# Designing a minibinder for a Rhodococcus DUF3263 protein

A surface that mixes aromatic rings, exposed backbone and charged side chains poses a chemical problem: a binder has to cover the greasy parts without leaving polar groups stranded away from water. The target here, a DUF3263 domain-containing protein from Rhodococcus, offered such a surface. All structures and effects on binding below came from computation, and none from experiment.

Target sequence (possibly one domain of the protein): MHLRLVPPPEDPKPTPPRPAPDLGWVRRSLGWCDLLRRERSLTGTEQALVVYAIEWAPYGGADAESVFVKFGVHRSKFLHMVQAAMTPRSTEPRRFTAVKAGLCQELLHAWQPSPDQASYGM

Starting 70-residue minibinder: HLTLEESLRRARRFLRRPYRKNRAIAAALGGEAAREHTEHFIRILQKEAKHRSPPHRRLIEEVIREVRAQ

Computed backbone of the complex, before any changes:
Amino acid sequence: MHLRLVPPPEDPKPTPPRPAPDLGWVRRSLGWCDLLRRERSLTGTEQALVVYAIEWAPYGGADAESVFVKFGVHRSKFLHMVQAAMTPRSTEPRRFTAVKAGLCQELLHAWQPSPDQASYGM
Amino acid sequence: HLTLEESLRRARRFLRRPYRKNRAIAAALGGEAAREHTEHFIRILQKEAKHRSPPHRRLIEEVIREVRAQ
């Protein structure tokens, strides 16, 4: 009988925490971003958002003031726009969809505030 | 000119934390890898400075000088 207990959540099981993005990751991710643009899986505006996110990712992302000066939006809106840029297009190859999904996950993780920031001073 | 401490206080909303993180990463890597990481940090600071107002650009340039002095 394979009606196992139902579905525990189908959320992916977390793996051990990953290290922060390094320069190898930055170079590879910028390469993918450039390919996605050349293949029209990103617009020029979307490419600019994602490149900015990649370049600052090793340092925890840019702050809200930097984002606002560059893009005219709050930091949370910027991250939603990055997420939207990584949404699959109906016509793109599946491998680009997978790249977008992985890159989006890495970017959102790198840009979120560290839990340590809330408990400084201990 | 402001002191380094006053400059970092003004910049700390976006530069102090990334500055410290770059320093920690460079210390952990060492050698050529540390230099490459620091050069990347300097390049993104230079790009940031280009679209900042003159007072903020000067703060960013002071951080770049500090990073290069290490």

The site centred on the target's helical Y52, E55 and W56 and its loop from P58 to D63, flanked by L23, V26 and R27 and by E65, S66, V69 and K70. The binder faced it mainly with helices 1 and 2. Each trial changed the parent, meaning the best design so far.

## The target's E65 edge and Y59 loop

Trial 1 made R52E in the loop after binder helix 2, where the arginine formed a salt bridge with target E65, hydrogen-bonded to S66 and lay against V69. Predicted binding was much weaker. The glutamate only grazed V69, and binder E48 lost its hydrogen bond to target Y52. Replacing the partner of E65 with another acid probably turned attraction into repulsion.

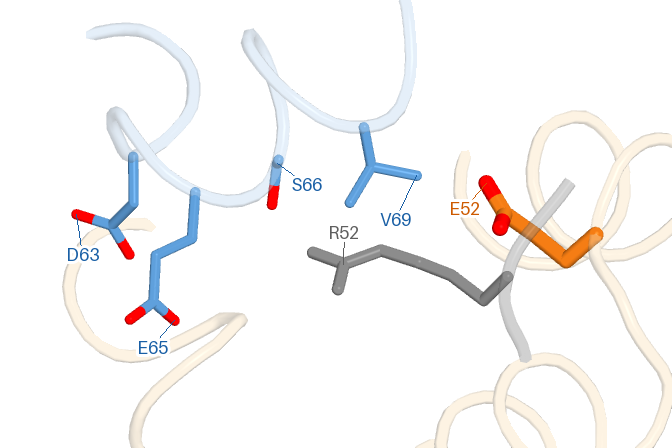
R52E near target D63, E65, S66 and V69, with the old side chain gray, the new one orange and target residues blue. These views use one predicted model apiece and draw its polar contacts as dashes; the description keeps to bonds found in a majority of the models.

Trial 2 combined N22W+I25Q+H37A+I44R. In helix 1, N22 touched target Y59, while I25 brushed P58 and Y59. In helix 2, H37 contacted target L23 and hydrogen-bonded to Y59, and I44 rested on E55, W56 and Y59. Predicted affinity was higher, and this became the parent. W22 stayed on target Y59, Q25 hydrogen-bonded to the P58 backbone, and A37 kept little contact. R44 lay across target Y52, E55 and W56, pairing with the acid. Better polar complementarity may have helped, but no single change could be credited.

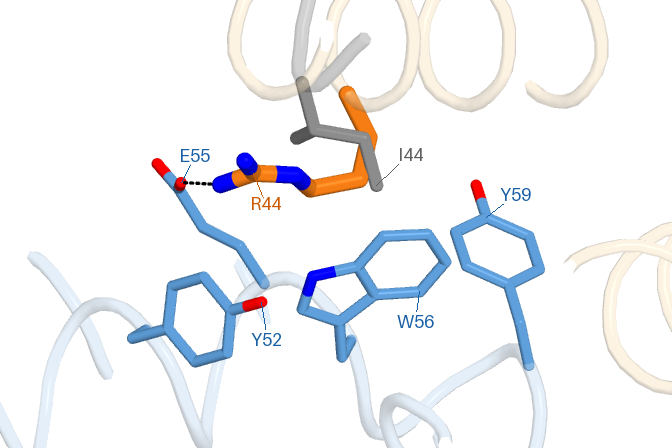
I44R with target Y52, E55, W56 and Y59.

Trial 3 tested F41L in helix 2, where the phenylalanine packed against target Y59 and its backbone hydrogen-bonded to that residue. Predicted affinity was far lower. Leucine still touched Y59, but the hydrogen bond disappeared, as did the contacts of binder W22 with Y59 and Q25 with the P58 backbone. A flat ring probably seated this target loop better than a branched side chain could.

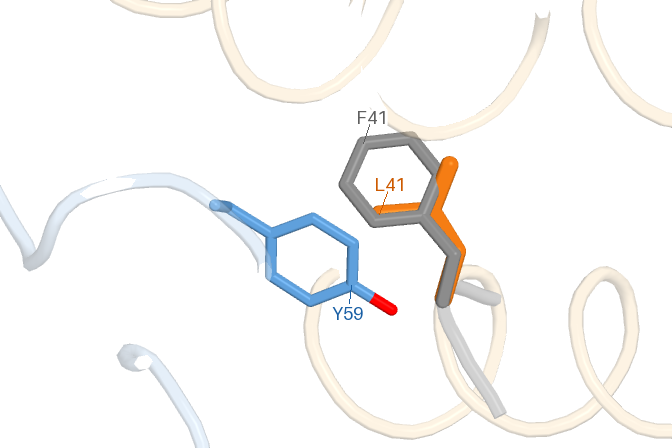
F41L beside target Y59.

## Across the faces of both helices

Trial 4 made R10H+A37E+F41M+R44G. R10 had no steady target contact, A37 skimmed target L23 and Y59, F41 sat on Y59, and R44 spanned Y52, E55 and W56. Predicted binding was far weaker, with no reliable placement of the binder. Losing the ring at 41 and the whole side chain at 44 plausibly hollowed out the interface, although the changes could not be separated.

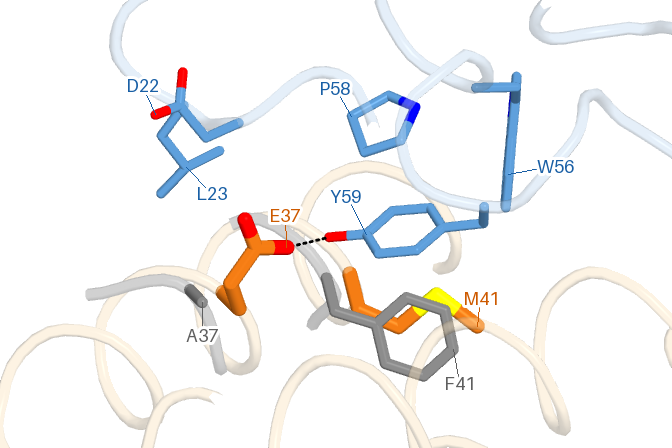
A37E and F41M with target D22, L23, W56, P58 and Y59.

Trial 5 replaced several arginines through R13L+R17K+R44K+R52M. R13 grazed target Y120, and R17 bonded to the Q112 backbone and touched S114, close to the like-charged R75. R44 paired with target E55, while R52 contacted S66 and V69. The result was much lower predicted affinity. L13 met target Y120, K17 reached G60 and Q117, and K44 kept the salt bridge but left Y52. M52 touched target E65, S66 and V69 without hydrogen bonding. Binder P18, Q25 and H40 also lost contacts, so the gains at the periphery may have come at the centre's expense.

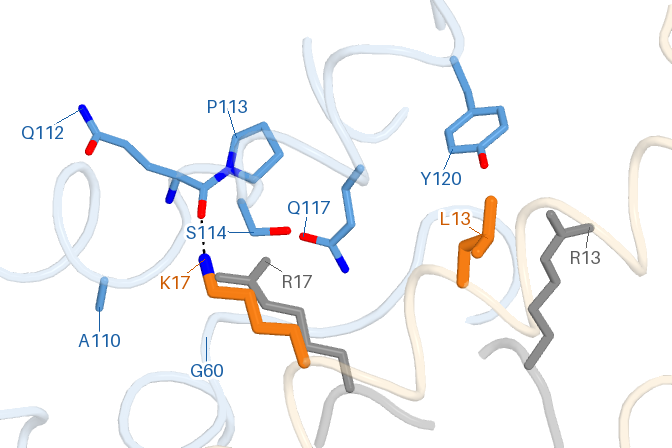
R17K and R13L with target G60, A110, Q112, P113, S114, Q117 and Y120.

Trial 6 introduced F14M+E36P+R44E+E48R. F14 lay against target D63, E36 brushed L23, R44 paired with E55, and E48 hydrogen-bonded to Y52 while resting on it and W56. Predicted binding was much weaker, and the complex could not be modelled with confidence. An acid facing target E55 and a proline within helix 2 were both plausible causes, since proline lacks the backbone hydrogen that a helix uses.

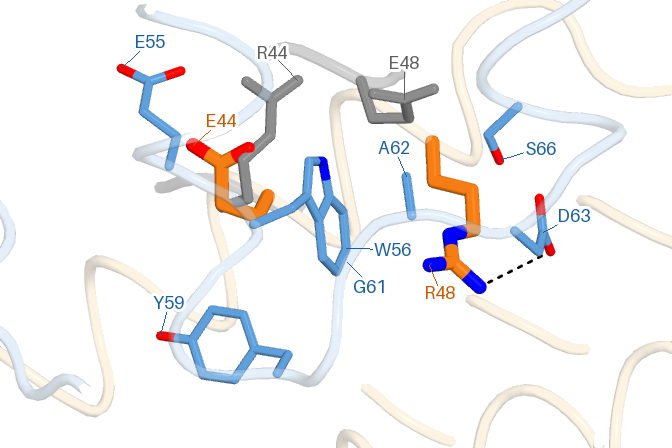
E48R and R44E with target E55, W56, Y59, G61, A62, D63 and S66.

Trial 7 was F14Y+Q25I+K47R+E48L. In the parent, F14 touched target D63, Q25 bonded to the P58 backbone, K47 formed a salt bridge with E55, and E48 bonded to Y52. Predicted affinity came out far lower. The binder shifted, leaving Y14 on target D63, I25 on P58, L48 on S66 and R47 without a steady partner. Binder R44 also lost its salt bridge. Isoleucine and leucine cannot make side-chain hydrogen bonds, which may have loosened the binder's position.

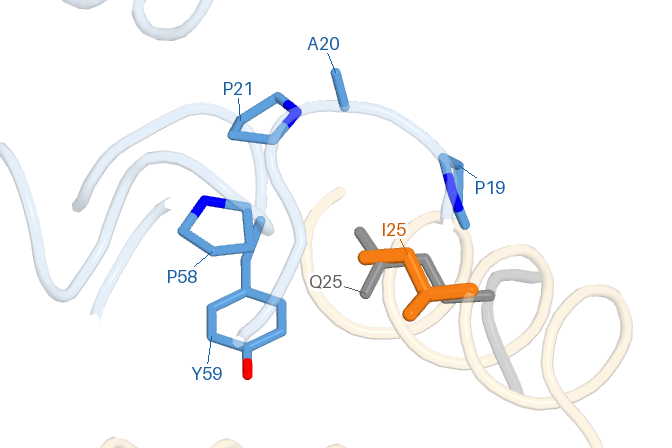
Q25I with target P19, A20, P21, P58 and Y59.

Trial 8 made R20K at a helix 1 position with no steady target contact. Predicted binding was essentially unchanged, and the parent was kept. Lysine found no lasting partner either, as seemed reasonable for an exchange of similar charges outside the main interface.

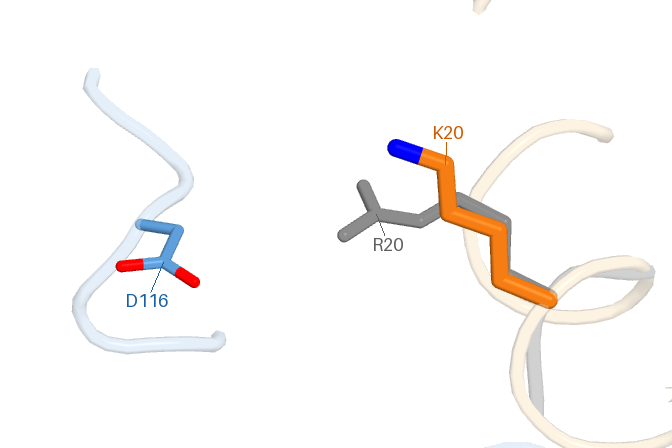
R20K and target D116.

Trial 9 combined R20P+F41I+E48D+R52L. R20 was free of steady contacts, whereas F41 engaged target Y59, E48 engaged Y52 and W56, and R52 engaged S66 and V69. Predicted affinity was much lower, and no dependable binding geometry emerged. The proline may have distorted helix 1, while the other changes removed a ring, shortened an acid and erased a charge.

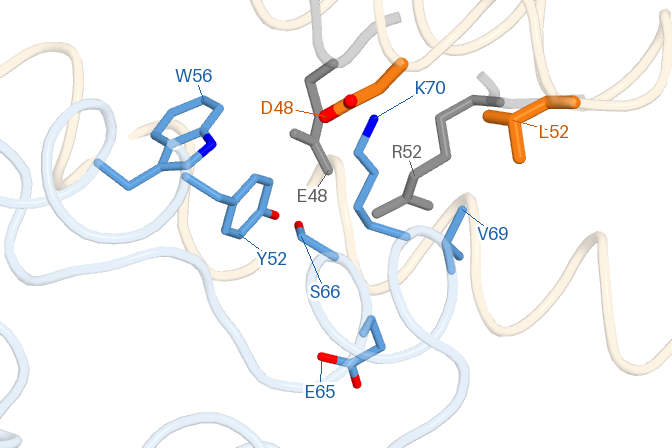
E48D and R52L with target Y52, W56, E65, S66, V69 and K70.

## Around the target's L23, W56 and Y59

Trial 10 tested H40K in helix 2. The histidine nestled against target L23, V26 and Y59 and hydrogen-bonded to the tyrosine. With lysine, predicted binding was far weaker and the binder's placement was uncertain. A flexible, charged side chain probably suited this largely nonpolar patch poorly, particularly with target R27 nearby.

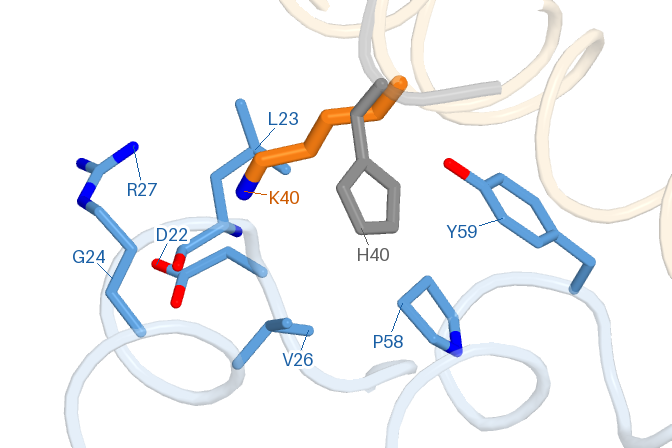
H40K, laid onto the parent's pose, with target D22, L23, G24, V26, R27, P58 and Y59.

Trial 11 made F41M alone, again replacing the ring that lay on target Y59. Predicted affinity was much lower. Methionine reached both W56 and Y59 of the target, but the backbone hydrogen bond was lost, and binder H40 and E48 came away from target V26 and W56, respectively. Together with F41L, this suggested that the position needed the shape of phenylalanine as well as its hydrophobicity.

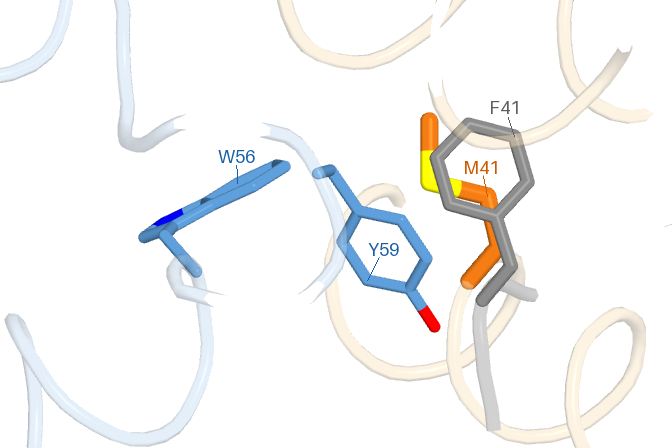
F41M with target W56 and Y59.

Trial 12 shortened a helix 1 amide with Q25N, where glutamine hydrogen-bonded to the backbone of target P58. Predicted binding was weaker. Asparagine kept that bond, yet binder R17 left target S114 and H40 left V26. Reaching the same partner with a shorter side chain may have required a small, unfavorable adjustment of the binder.

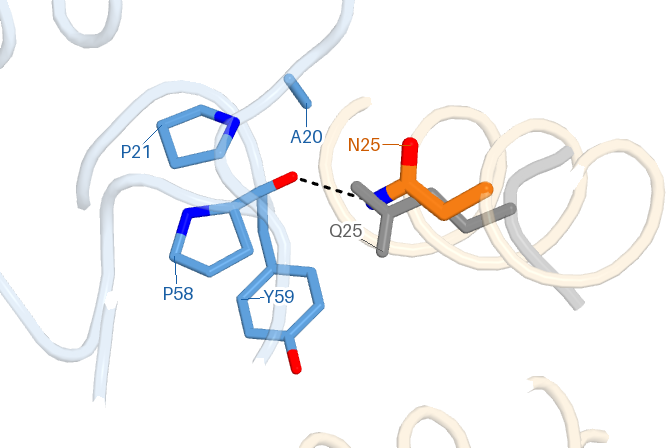
Q25N with target A20, P21, P58 and Y59.

Trial 13 made H40F, replacing the histidine that touched target L23 and V26 and hydrogen-bonded to Y59. Predicted binding was stronger, and the variant became the parent. Phenylalanine gave up the hydrogen bond but packed against target L23, V26, E55 and Y59. Set beside H40K, this suggested that filling the patch with a nonpolar ring was worth more than a polar interaction there.

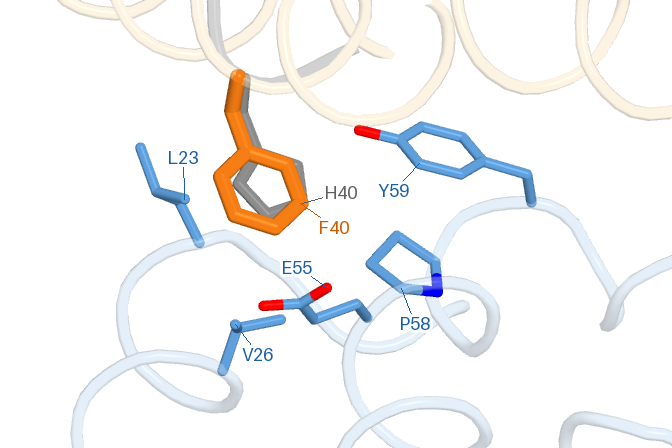
H40F with target L23, V26, E55, P58 and Y59.

Trial 14 introduced P18V in helix 1, where proline rested on target W56 and Y59. Predicted affinity was higher, so V18 was carried forward. Valine touched the same rings, while binder F14 gained contact with target W56 and A62, and R17 bonded to the Y59 backbone. Binder K21 and W22 lost contacts with target G60 and Y59, respectively. Removing the proline may have let helix 1 settle more comfortably against the site.

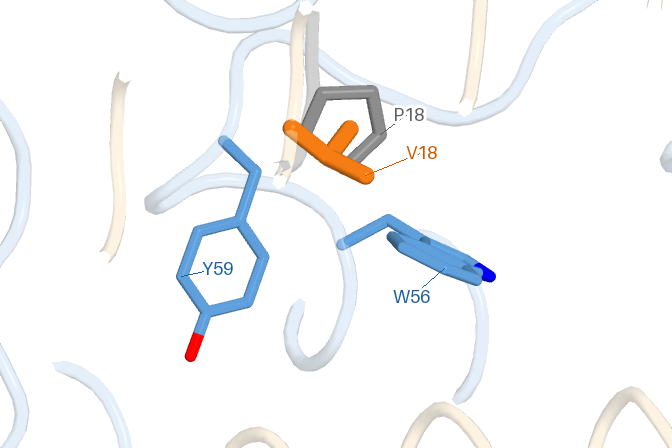
P18V with target W56 and Y59.

## Helix 2 along the target's E55 and K70

Trial 15 tested R44V, removing the arginine that covered target Y52, E55 and W56 and formed a salt bridge with E55. Predicted affinity was about the same, and the parent stayed. Valine still packed against target E55 and W56, while binder E48 gained a hydrogen bond to S66 and lost one to W56. The salt bridge from position 44 thus seemed dispensable, perhaps because binder K47 also paired with E55.

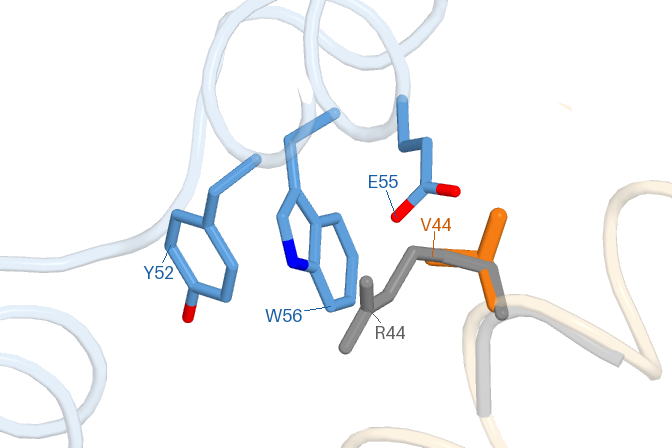
R44V with target Y52, E55 and W56.

Trial 16 made H51Q at the end of helix 2, where histidine leaned on target K70. Predicted binding hardly changed, and H51 was retained. Glutamine only brushed target V69 and K70, suggesting that this edge contact contributed little.

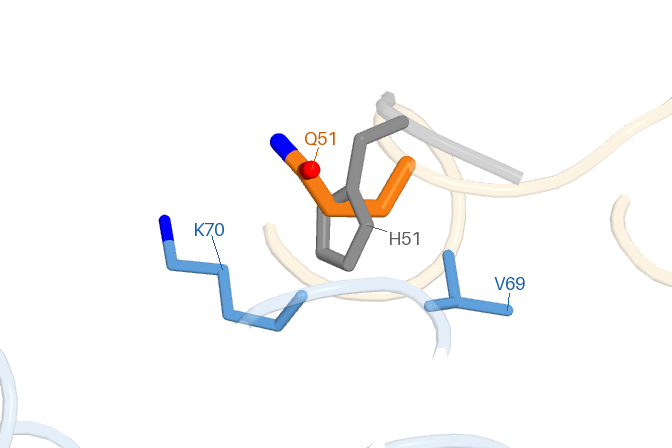
H51Q with target V69 and K70.

Trial 17 combined F14L+F41L+K47V+E48K. F14 covered target W56, A62 and D63, F41 lay on Y59, K47 paired with E55, and E48 hydrogen-bonded to Y52 and W56. Predicted binding was much weaker. The binder moved: L14 went to target Q117, K48 paired with D63, and V47 had no steady contact. L41 remained on target Y59, but binder V18 left W56. F41L had been costly alone in an earlier parent and probably contributed here too.

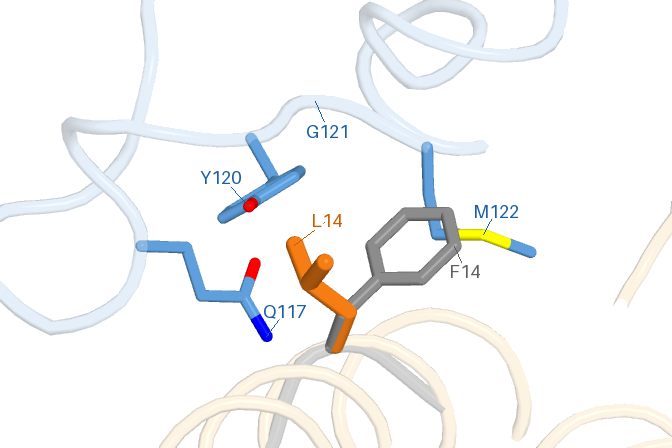
F14L, with the parent laid onto the new pose, near target Q117, Y120, G121 and M122.

Trial 18 was F14Y+E36Y+F40M+L45Y. F14 touched target W56, A62 and D63, E36 formed a salt bridge with R27, F40 filled the patch by L23 and V26, and L45 grazed W56. Predicted affinity was far lower, with no trustworthy model of the complex. Losing the ring at 40, losing the salt bridge or crowding the interface with tyrosines could each have played a part.

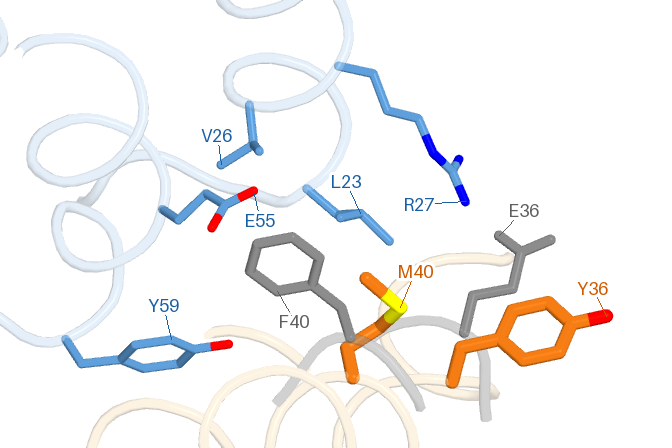
F40M and E36Y, laid onto the parent's pose, with target L23, V26, R27, E55 and Y59.

Trial 19 made F40V+R44F+K47L+R52N. F40 contacted target L23, V26, E55 and Y59, R44 and K47 both paired with E55, and R52 paired with E65. The variant had much weaker predicted binding. V40 reached only target L23, F44 lay on E55, W56 and Y59, and neither L47 nor N52 held a steady contact. Binder E48 also lost its bonds to target Y52 and W56. An underfilled patch and unpartnered target acids were likely explanations, though neither was isolated.

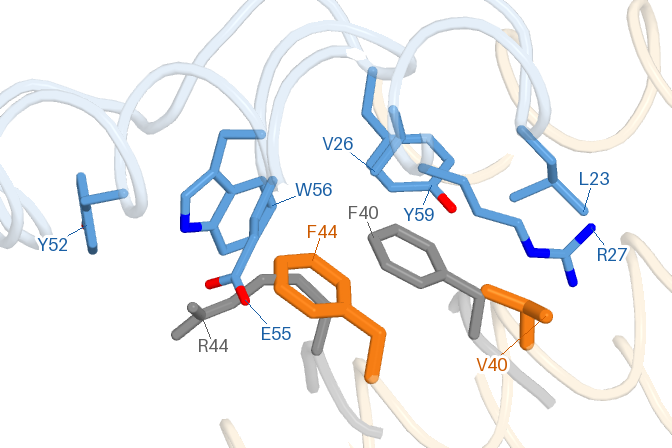
R44F and F40V with target L23, V26, R27, Y52, E55, W56 and Y59.

## What the target wants from a binder

The best design came from trial 14 and carried P18V+N22W+I25Q+H37A+H40F+I44R. Its interface was modelled with confidence, and its predicted binding was far stronger than that of the starting design.

Final sequence: HLTLEESLRRARRFLRRVYRKWRAQAAALGGEAAREATEFFIRRLQKEAKHRSPPHRRLIEEVIREVRAQ

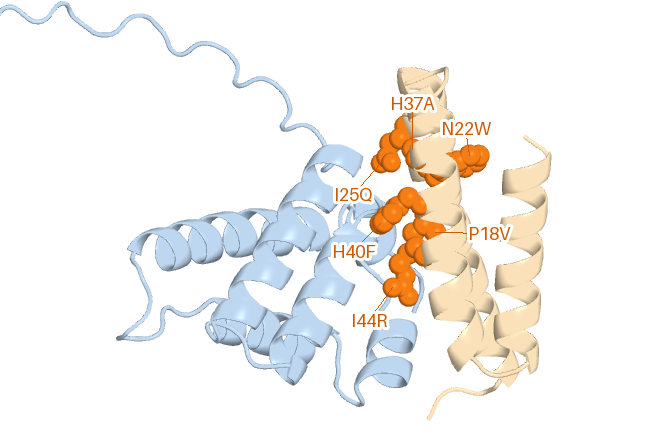
The whole final complex, with the target pale blue, the binder pale orange and side chains that differ from the start as orange spheres.

The predictions favored a nonpolar centre, with binder F40 against target L23, V26 and Y59, F41 on Y59, and valine over proline at 18, against W56 and Y59. Around that centre, they favored glutamine over asparagine at 25 for reaching the target's P58 backbone, and arginine at 52, facing E65.

Binder F14 on target W56, K47 beside E55, and E48 bonded to Y52 and W56 also belonged to the best interface, but were changed only in combinations, so their individual worth remained uncertain. Binder positions 20, 44 and 51 tolerated lysine, valine and glutamine, respectively.

The predictions argued against an acid at 52, lysine at 40, and leucine or methionine at 41. Overall, they favored rings that fitted the nonpolar centre, bordered by polar side chains with the length and charge to meet their target partners.